A tryptophan, set on a helix among glutamates and beside a leucine, marks the site addressed here on a DUF4440 domain-containing protein from Ensifer. The binder is a nanobody, numbered sequentially along its chain. All structures and outcomes below are computed predictions, unverified by measurement.

Target: MPRMRPIPAIGQARGVSSPGARDVSAVLALVARVEETQWLRDVDGFVSLLAPQAVWTTAFGRQIVGAPAIHAFTAAVLPNLFRDFQALYDVERITFLHADVVAVNVRQIPVDAEGNRRPGEDEGRPLYILRRHDGAWRIVVAQNTTHQNEKIAAQQRAVDEATSGETQAHE

Starting nanobody: QVQLQESGGGLVQAGGSLRLSCAASGSISSNYIMGWYRQAPGKQRELVAVIGNDKTRYADSVKGRFTISRDNAKNTVYLQMDSLRPEDTAVYYCNAYETGDPYGMYWGQGTQVTVSS

The predicted pose of the binder on its target:
Amino acid sequence: MPRMRPIPAIGQARGVSSPGARDVSAVLALVARVEETQWLRDVDGFVSLLAPQAVWTTAFGRQIVGAPAIHAFTAAVLPNLFRDFQALYDVERITFLHADVVAVNVRQIPVDAEGNRRPGEDEGRPLYILRRHDGAWRIVVAQNTTHQNEKIAAQQRAVDEATSGETQAHE
Amino acid sequence: QVQLQESGGGLVQAGGSLRLSCAASGSISSNYIMGWYRQAPGKQRELVAVIGNDKTRYADSVKGRFTISRDNAKNTVYLQMDSLRPEDTAVYYCNAYETGDPYGMYWGQGTQVTVSS
């Protein structure tokens, strides 16, 4: 079954004009192209979305500076990523920091060949900073982040148990 | 909303060839990743081949024997299957995947391919 894509939250920094639909659509299209390049194992296509001096920080804290270094890293990693499945990239938030600069919060959801979320796989929460130059949006800074679902779920259960006790005390 | 219609499945002797077709209906663009997956009895569904605008990706087990192609004017994707082996026996599913809005994976009903010894 098709999965409906969530509608991202759209905002802007103080003093920045409200974004137009065309700008929002272009930002969403860039993230869709990132996802596509990962699915197709298209290293050149992925790196073409980056500024020449882009800085990419992996989920494990390794900082990779410049499109050539990111290309070499991606070429080593991407061919074996997501074996028989891919990750879906849902845009959760777009914040216009300037007319030509946006921050994009993404949810990377690992899925199987049927498009169902893979149980036990951690989601990603990358942040992308995009800049528009000469009519094209490109990633200038990226920070990958792993959402550690098991640790978060355990913490939430502990909070829920404490809150449920308080709720029962008030009932 | 995308609907997919497979055709071209059937029974073939080992070493033979088949060509699968998948026609997509509805609004579909060259931005869709089209592809073929297969599921043999008792196994999980697995990727066979996918094609984007001009990039392809194949499962290792079919490289050199299968060729995926698309005709964007007809909204149709093809799988040319050569040098067929009994282990290629499966239900073959067409898939369309759009990374834009609306998002989703669309599946055909599947077509049986049977390769006899």

At the outset, the binder's I33 and V50 rest on target W39, while its R57 and Y97 form hydrogen bonds nearby. Each mutant is built on the incumbent, the best design so far, and compared with it.

## Arginine at 100

Engineered into the starting design, the CDR3 mutation G100R is predicted to preserve binding. Glycine only grazes target R5 and A32. Arginine lies against target A29 and A32, but binder T99 loses contact with target E36, perhaps offsetting the gain. The incumbent stays.

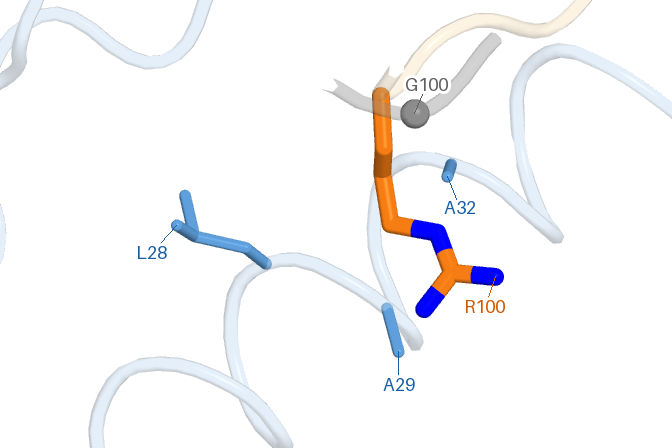
G100R near target L28, A29 and A32, with the old side chain gray, the new one orange and target residues blue. Here and below, any dashes link polar atoms that lie close in one sampled model; the discussion ignores those that don't recur across predictions.

## Positions 52 and 103

G52T in CDR2 with Y103N in CDR3 strongly disfavors predicted binding. Binder G52 sits at the edge of target E36 and L40, and Y103 skims target P2, R3 and M4. The mutant has no reliable modelled placement, so neither mutation can be singled out. Both are dropped.

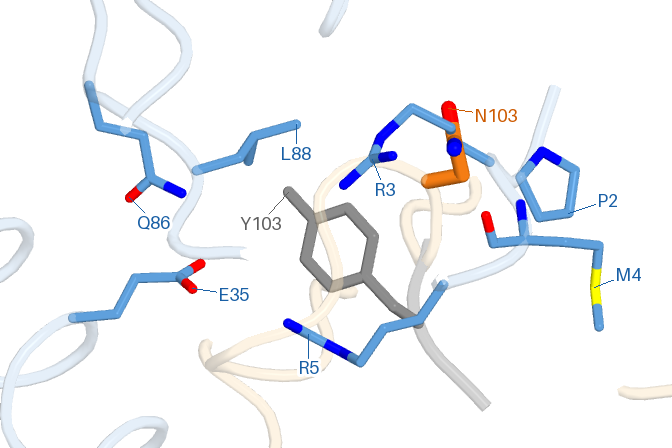
Y103N, overlaid on the incumbent's pose, near target P2, R3, M4 and R5.

## Serine at 101

All told, the D101S mutant is expected to bind more strongly. Both side chains merely brush target R5, so the contacts do not explain why removing this CDR3 charge helps. The mutant becomes the incumbent.

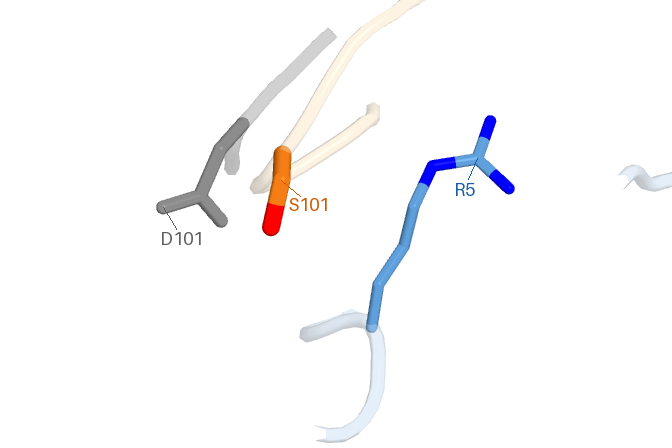
D101S beside target R5.

## Positions 57 and 106

Relative to the incumbent, R57H with Y106R seems to greatly disfavor complex formation, and is discarded. Binder R57, in CDR2, hydrogen-bonds to the backbone of target W39 and R83, whereas Y106 has no consistent contact. No dependable pose emerges. Histidine may be too short to replace those bonds, though Y106R could also contribute.

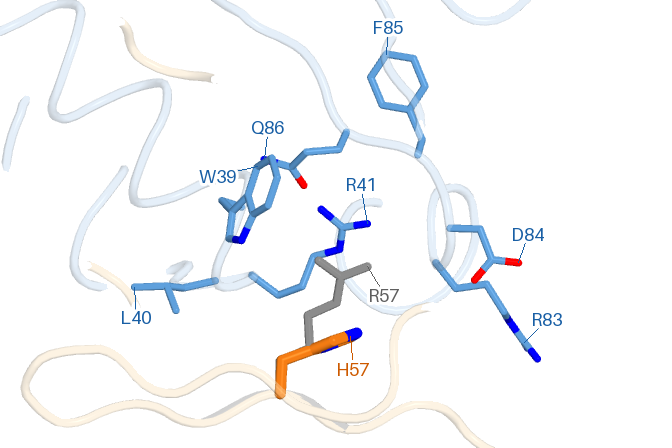
R57H, overlaid on the incumbent's pose, near target W39, L40, R41 and R83.

## Positions 97 and 100

Together, the CDR3 mutations Y97W and G100V loosen predicted binding. Tryptophan keeps tyrosine's hydrogen bond to target E35 and its packing on W39 and L88, and adds Q86. Valine, like glycine, hardly reaches the target. The contacts leave the loss unexplained, and the incumbent stands.

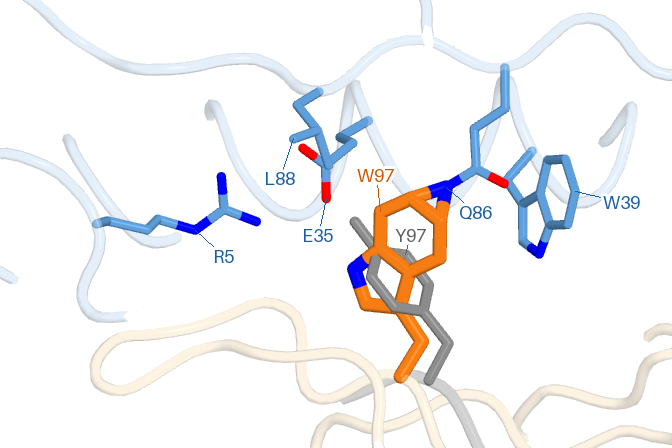
Y97W among target E35, W39, Q86 and L88.

## Serine at 102

P102S within CDR3 favors binding in the model. Proline leans on target M4, while serine only grazes R5. With less contact, the benefit may instead come from freeing the backbone from proline's ring. P102S is carried forward.

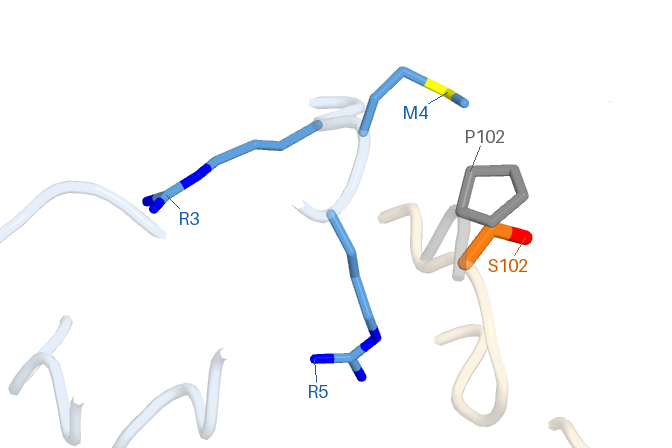
P102S beside target R3, M4 and R5.

## Positions 50 and 99

The V50L and T99P double mutant is predicted to bind more strongly. In CDR2, valine by now only skims target L40, while the longer leucine reaches W39, a natural hydrophobic partner. In CDR3, proline settles against target E36, which threonine scarcely meets. Binder Y97 also gains a hydrogen bond to target R5. Either mutation could be responsible, and both are kept.

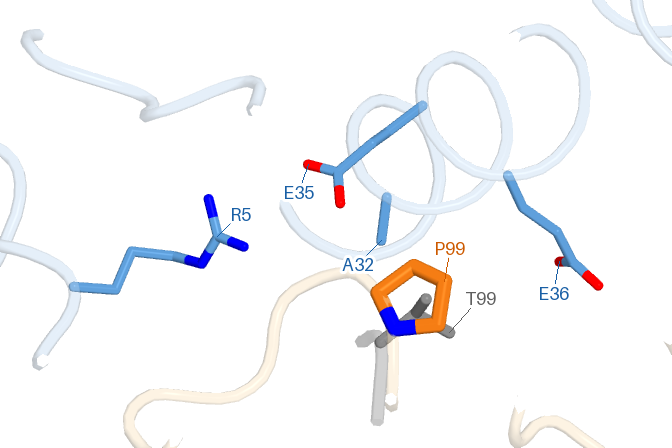
T99P near target R5, A32, E35 and E36.

## Positions 57 and 102

R57W with S102E appears to sharply disfavor complex formation. Binder S102 has little contact to lose, but tryptophan cannot reproduce arginine's bonds to the backbone of target W39 and R83. No credible pose is found. This second collapse after replacing R57 suggests that it is an anchor, though neither mutant isolates it. The incumbent remains.

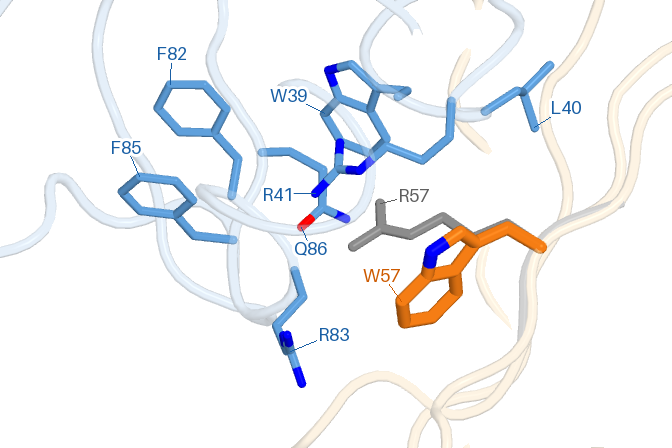
R57W, overlaid on the incumbent's pose, near target W39, L40, R41 and R83.

## Positions 52 and 104

Introduced together, G52M and G104Y preserve predicted binding. Both glycines are marginal to the interface. Methionine covers target E36 and L40, while tyrosine spreads over target R3, M4, R5 and L88 and hydrogen-bonds to D90. A larger interface need not be a better one, and neither mutation is kept.

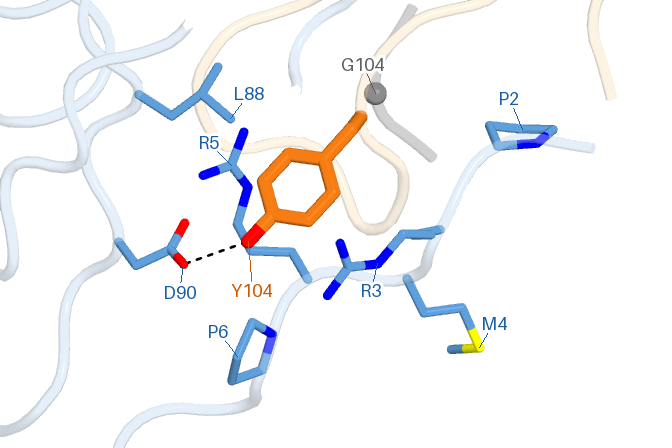
G104Y among target R3, M4, R5, L88 and D90.

## Alanine at 100

G100A within CDR3 disfavors modelled binding and is rejected. Alanine, like glycine, lightly touches target R5 and A32, though it no longer brushes E35. The loop may prefer glycine's flexibility, but arginine was tolerated in the starting design, so the cause is uncertain.

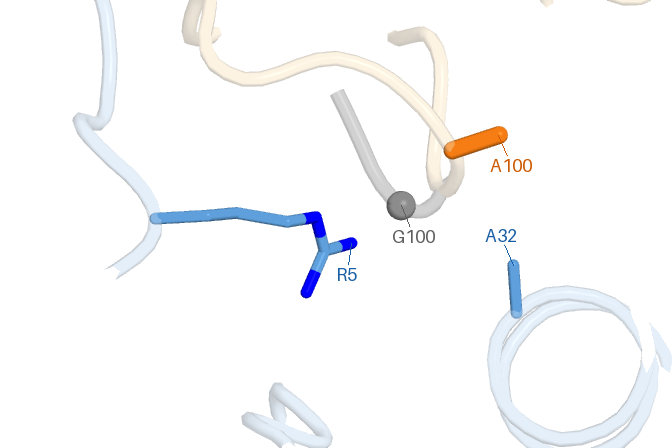
G100A near target R5 and A32.

## Asparagine at 55

Overall, the K55N mutant is expected to bind much as before. Lysine, in CDR2, lies against target L40 and D42. Asparagine keeps both contacts and hydrogen-bonds to D42, suggesting that a positive charge is optional here. The incumbent is unchanged.

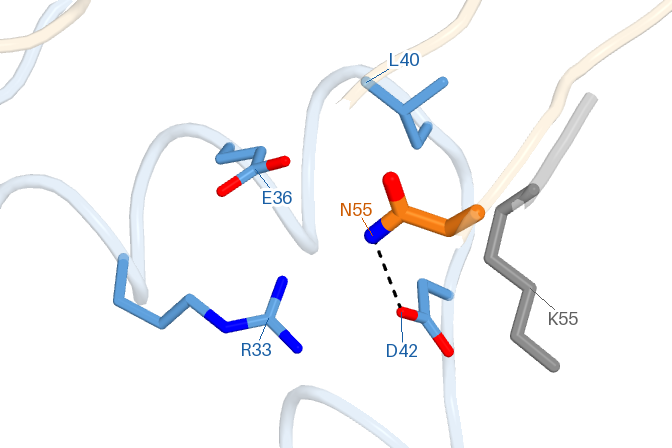
K55N beside target L40 and D42.

## Alanine at 99

Compared with the incumbent, P99A seems to leave complex formation unaffected. Proline rests on target E36, and alanine on both E35 and E36. The ring appears dispensable against this helix, but with no gain, proline stays.

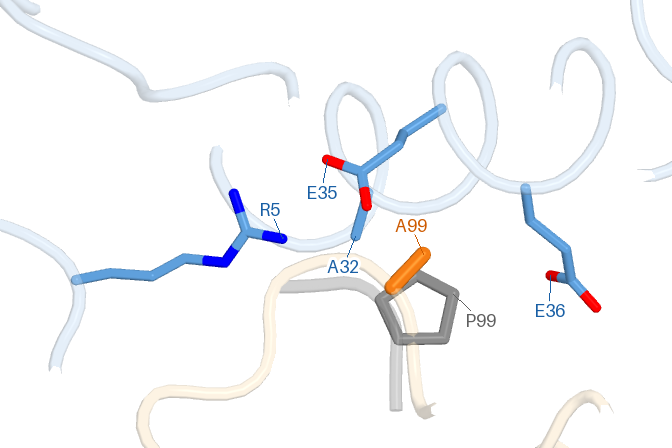
P99A near target A32, E35 and E36.

## Phenylalanine at 97

Built into the incumbent, Y97F preserves predicted binding. Removing the hydroxyl ends the hydrogen bonds to target R5 and E35, while the ring still meets E35, W39 and L88. A new bond from the backbone of binder G100 to E35 may compensate. Tyrosine is retained.

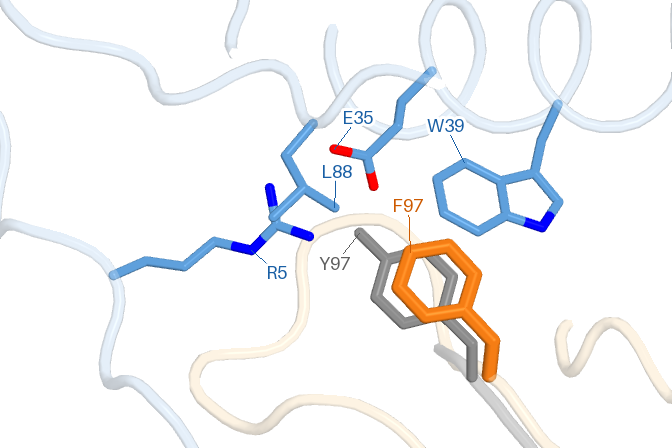
Y97F among target R5, E35, W39 and L88.

## Proline at 51

I51P within CDR2 heavily disfavors predicted binding. Isoleucine hardly touches target L40, yet the mutant cannot be placed reliably. Proline lacks a backbone NH and may distort the strand that supports the binder's L50 and R57. It is discarded.

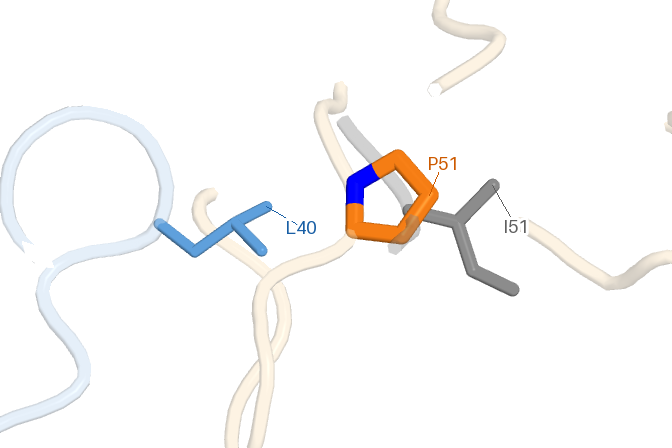
I51P, overlaid on the incumbent's pose, near target L40.

## Leucine at 33

On balance, the I33L mutant is predicted to bind no differently. Both isomers, at this CDR1 position, nestle against target E36, W39 and L40, so hydrophobic bulk seems to matter more than branching. Isoleucine stays.

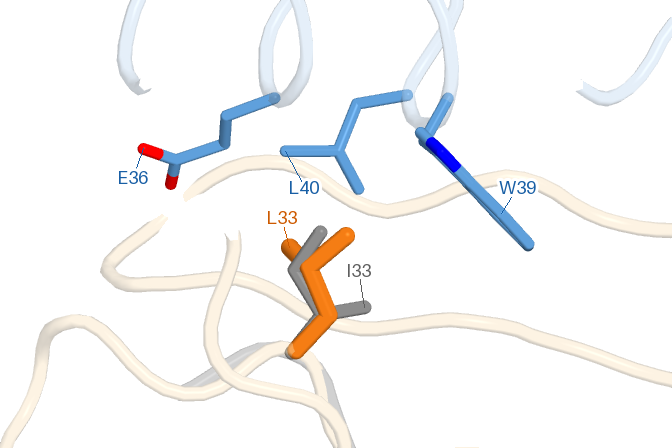
I33L against target E36, W39 and L40.

## Positions 101 and 102

S101G with S102G seems to leave complex formation unchanged. Binder residue 101 hydrogen-bonds to target R5 through its backbone, which glycine does equally well, and residue 102 stays peripheral. Neither hydroxyl appears necessary in this incumbent, which is retained.

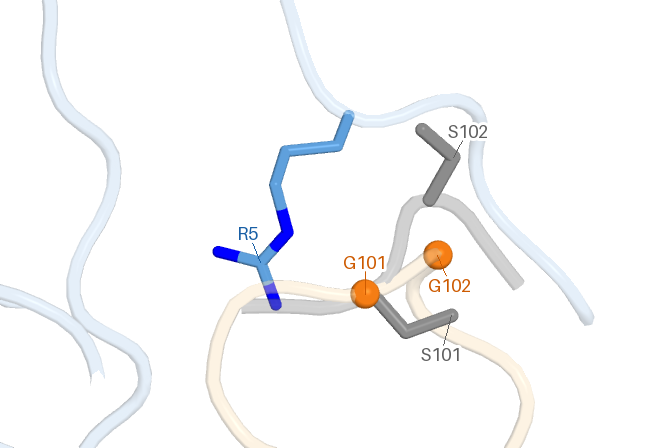
S101G and S102G beside target R5.

## Positions 50 and 104

In combination, L50F and G104A loosen predicted binding. Phenylalanine contacts target W39 as leucine does, and alanine rests on target P2, which glycine only skims. However, binder D60 loses its salt bridge to target R83. Added bulk may shift the binder, though which mutation does so is unclear. Both are dropped.

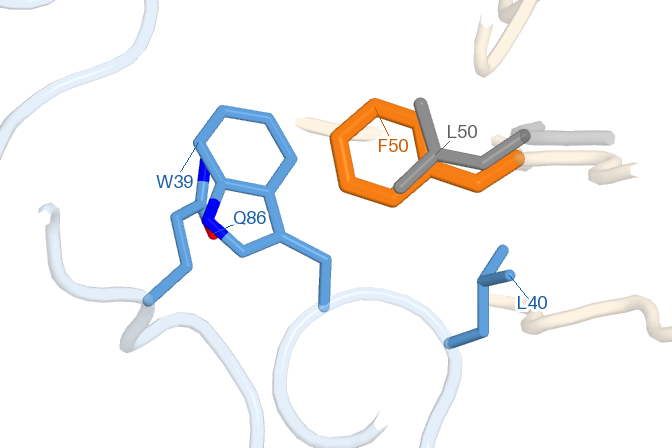
L50F near target W39, L40 and Q86.

## Positions 53 and 97

N53Y in CDR2 with Y97R in CDR3 favors modelled binding. Asparagine has no lasting contact, whereas the new tyrosine's backbone hydrogen-bonds to target E36. Arginine replaces the hydrogen bonds of binder Y97 with a salt bridge to target E35, while still lying along W39 and L88. Binder S101 also pairs with the backbone of target Y89. Charge pairing is a plausible cause, but the mutations are not separated. Both are carried forward.

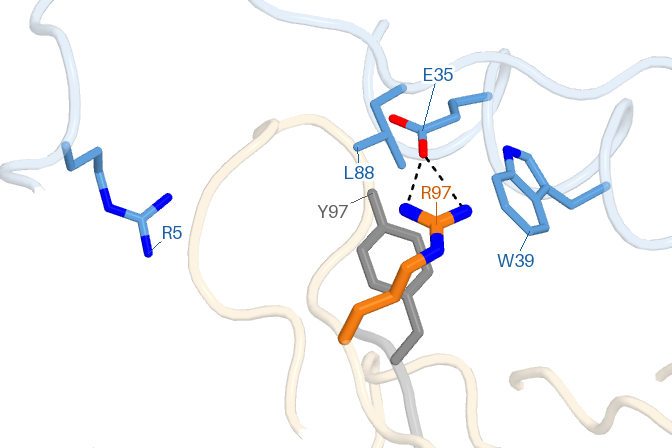
Y97R among target R5, E35, W39 and L88.

## What the target wants

The best design combines V50L, N53Y, Y97R, T99P, D101S and P102S, and is predicted to bind far better than the starting nanobody.

Final nanobody: QVQLQESGGGLVQAGGSLRLSCAASGSISSNYIMGWYRQAPGKQRELVALIGYDKTRYADSVKGRFTISRDNAKNTVYLQMDSLRPEDTAVYYCNAREPGSSYGMYWGQGTQVTVSS

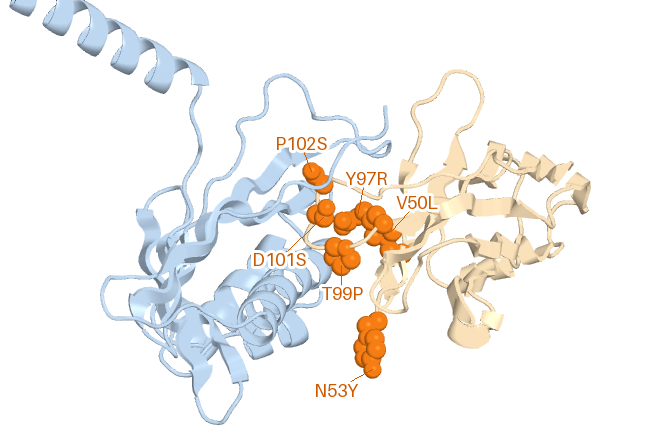
The final complex, with the target pale blue, the binder pale orange and side chains that differ from the start as orange spheres.

The predictions favor aliphatic side chains along the target helix bearing E36, W39 and L40: leucine at binder position 50, isoleucine or leucine at 33, and proline or alanine at 99. They favor keeping binder R57, which reaches the backbone of target W39 and R83 despite the like charge of nearby R41. Position 97 needs to cover target W39 and L88, and in the best design arginine does so while pairing with E35.

In CDR3, the predictions favor glycine at 100 and small, neutral residues at 101 and 102, where the final loop hydrogen-bonds to target R3, R5, Y89 and D90. Salt bridges from binder R45, D60 and E98 to target E114, R83 and R5, respectively, round out the modelled interface.

The predictions argue against proline at 51, alanine at 100 and, less certainly, replacing R57 or enlarging L50. Bulk added merely to make more contacts brings no expected gain.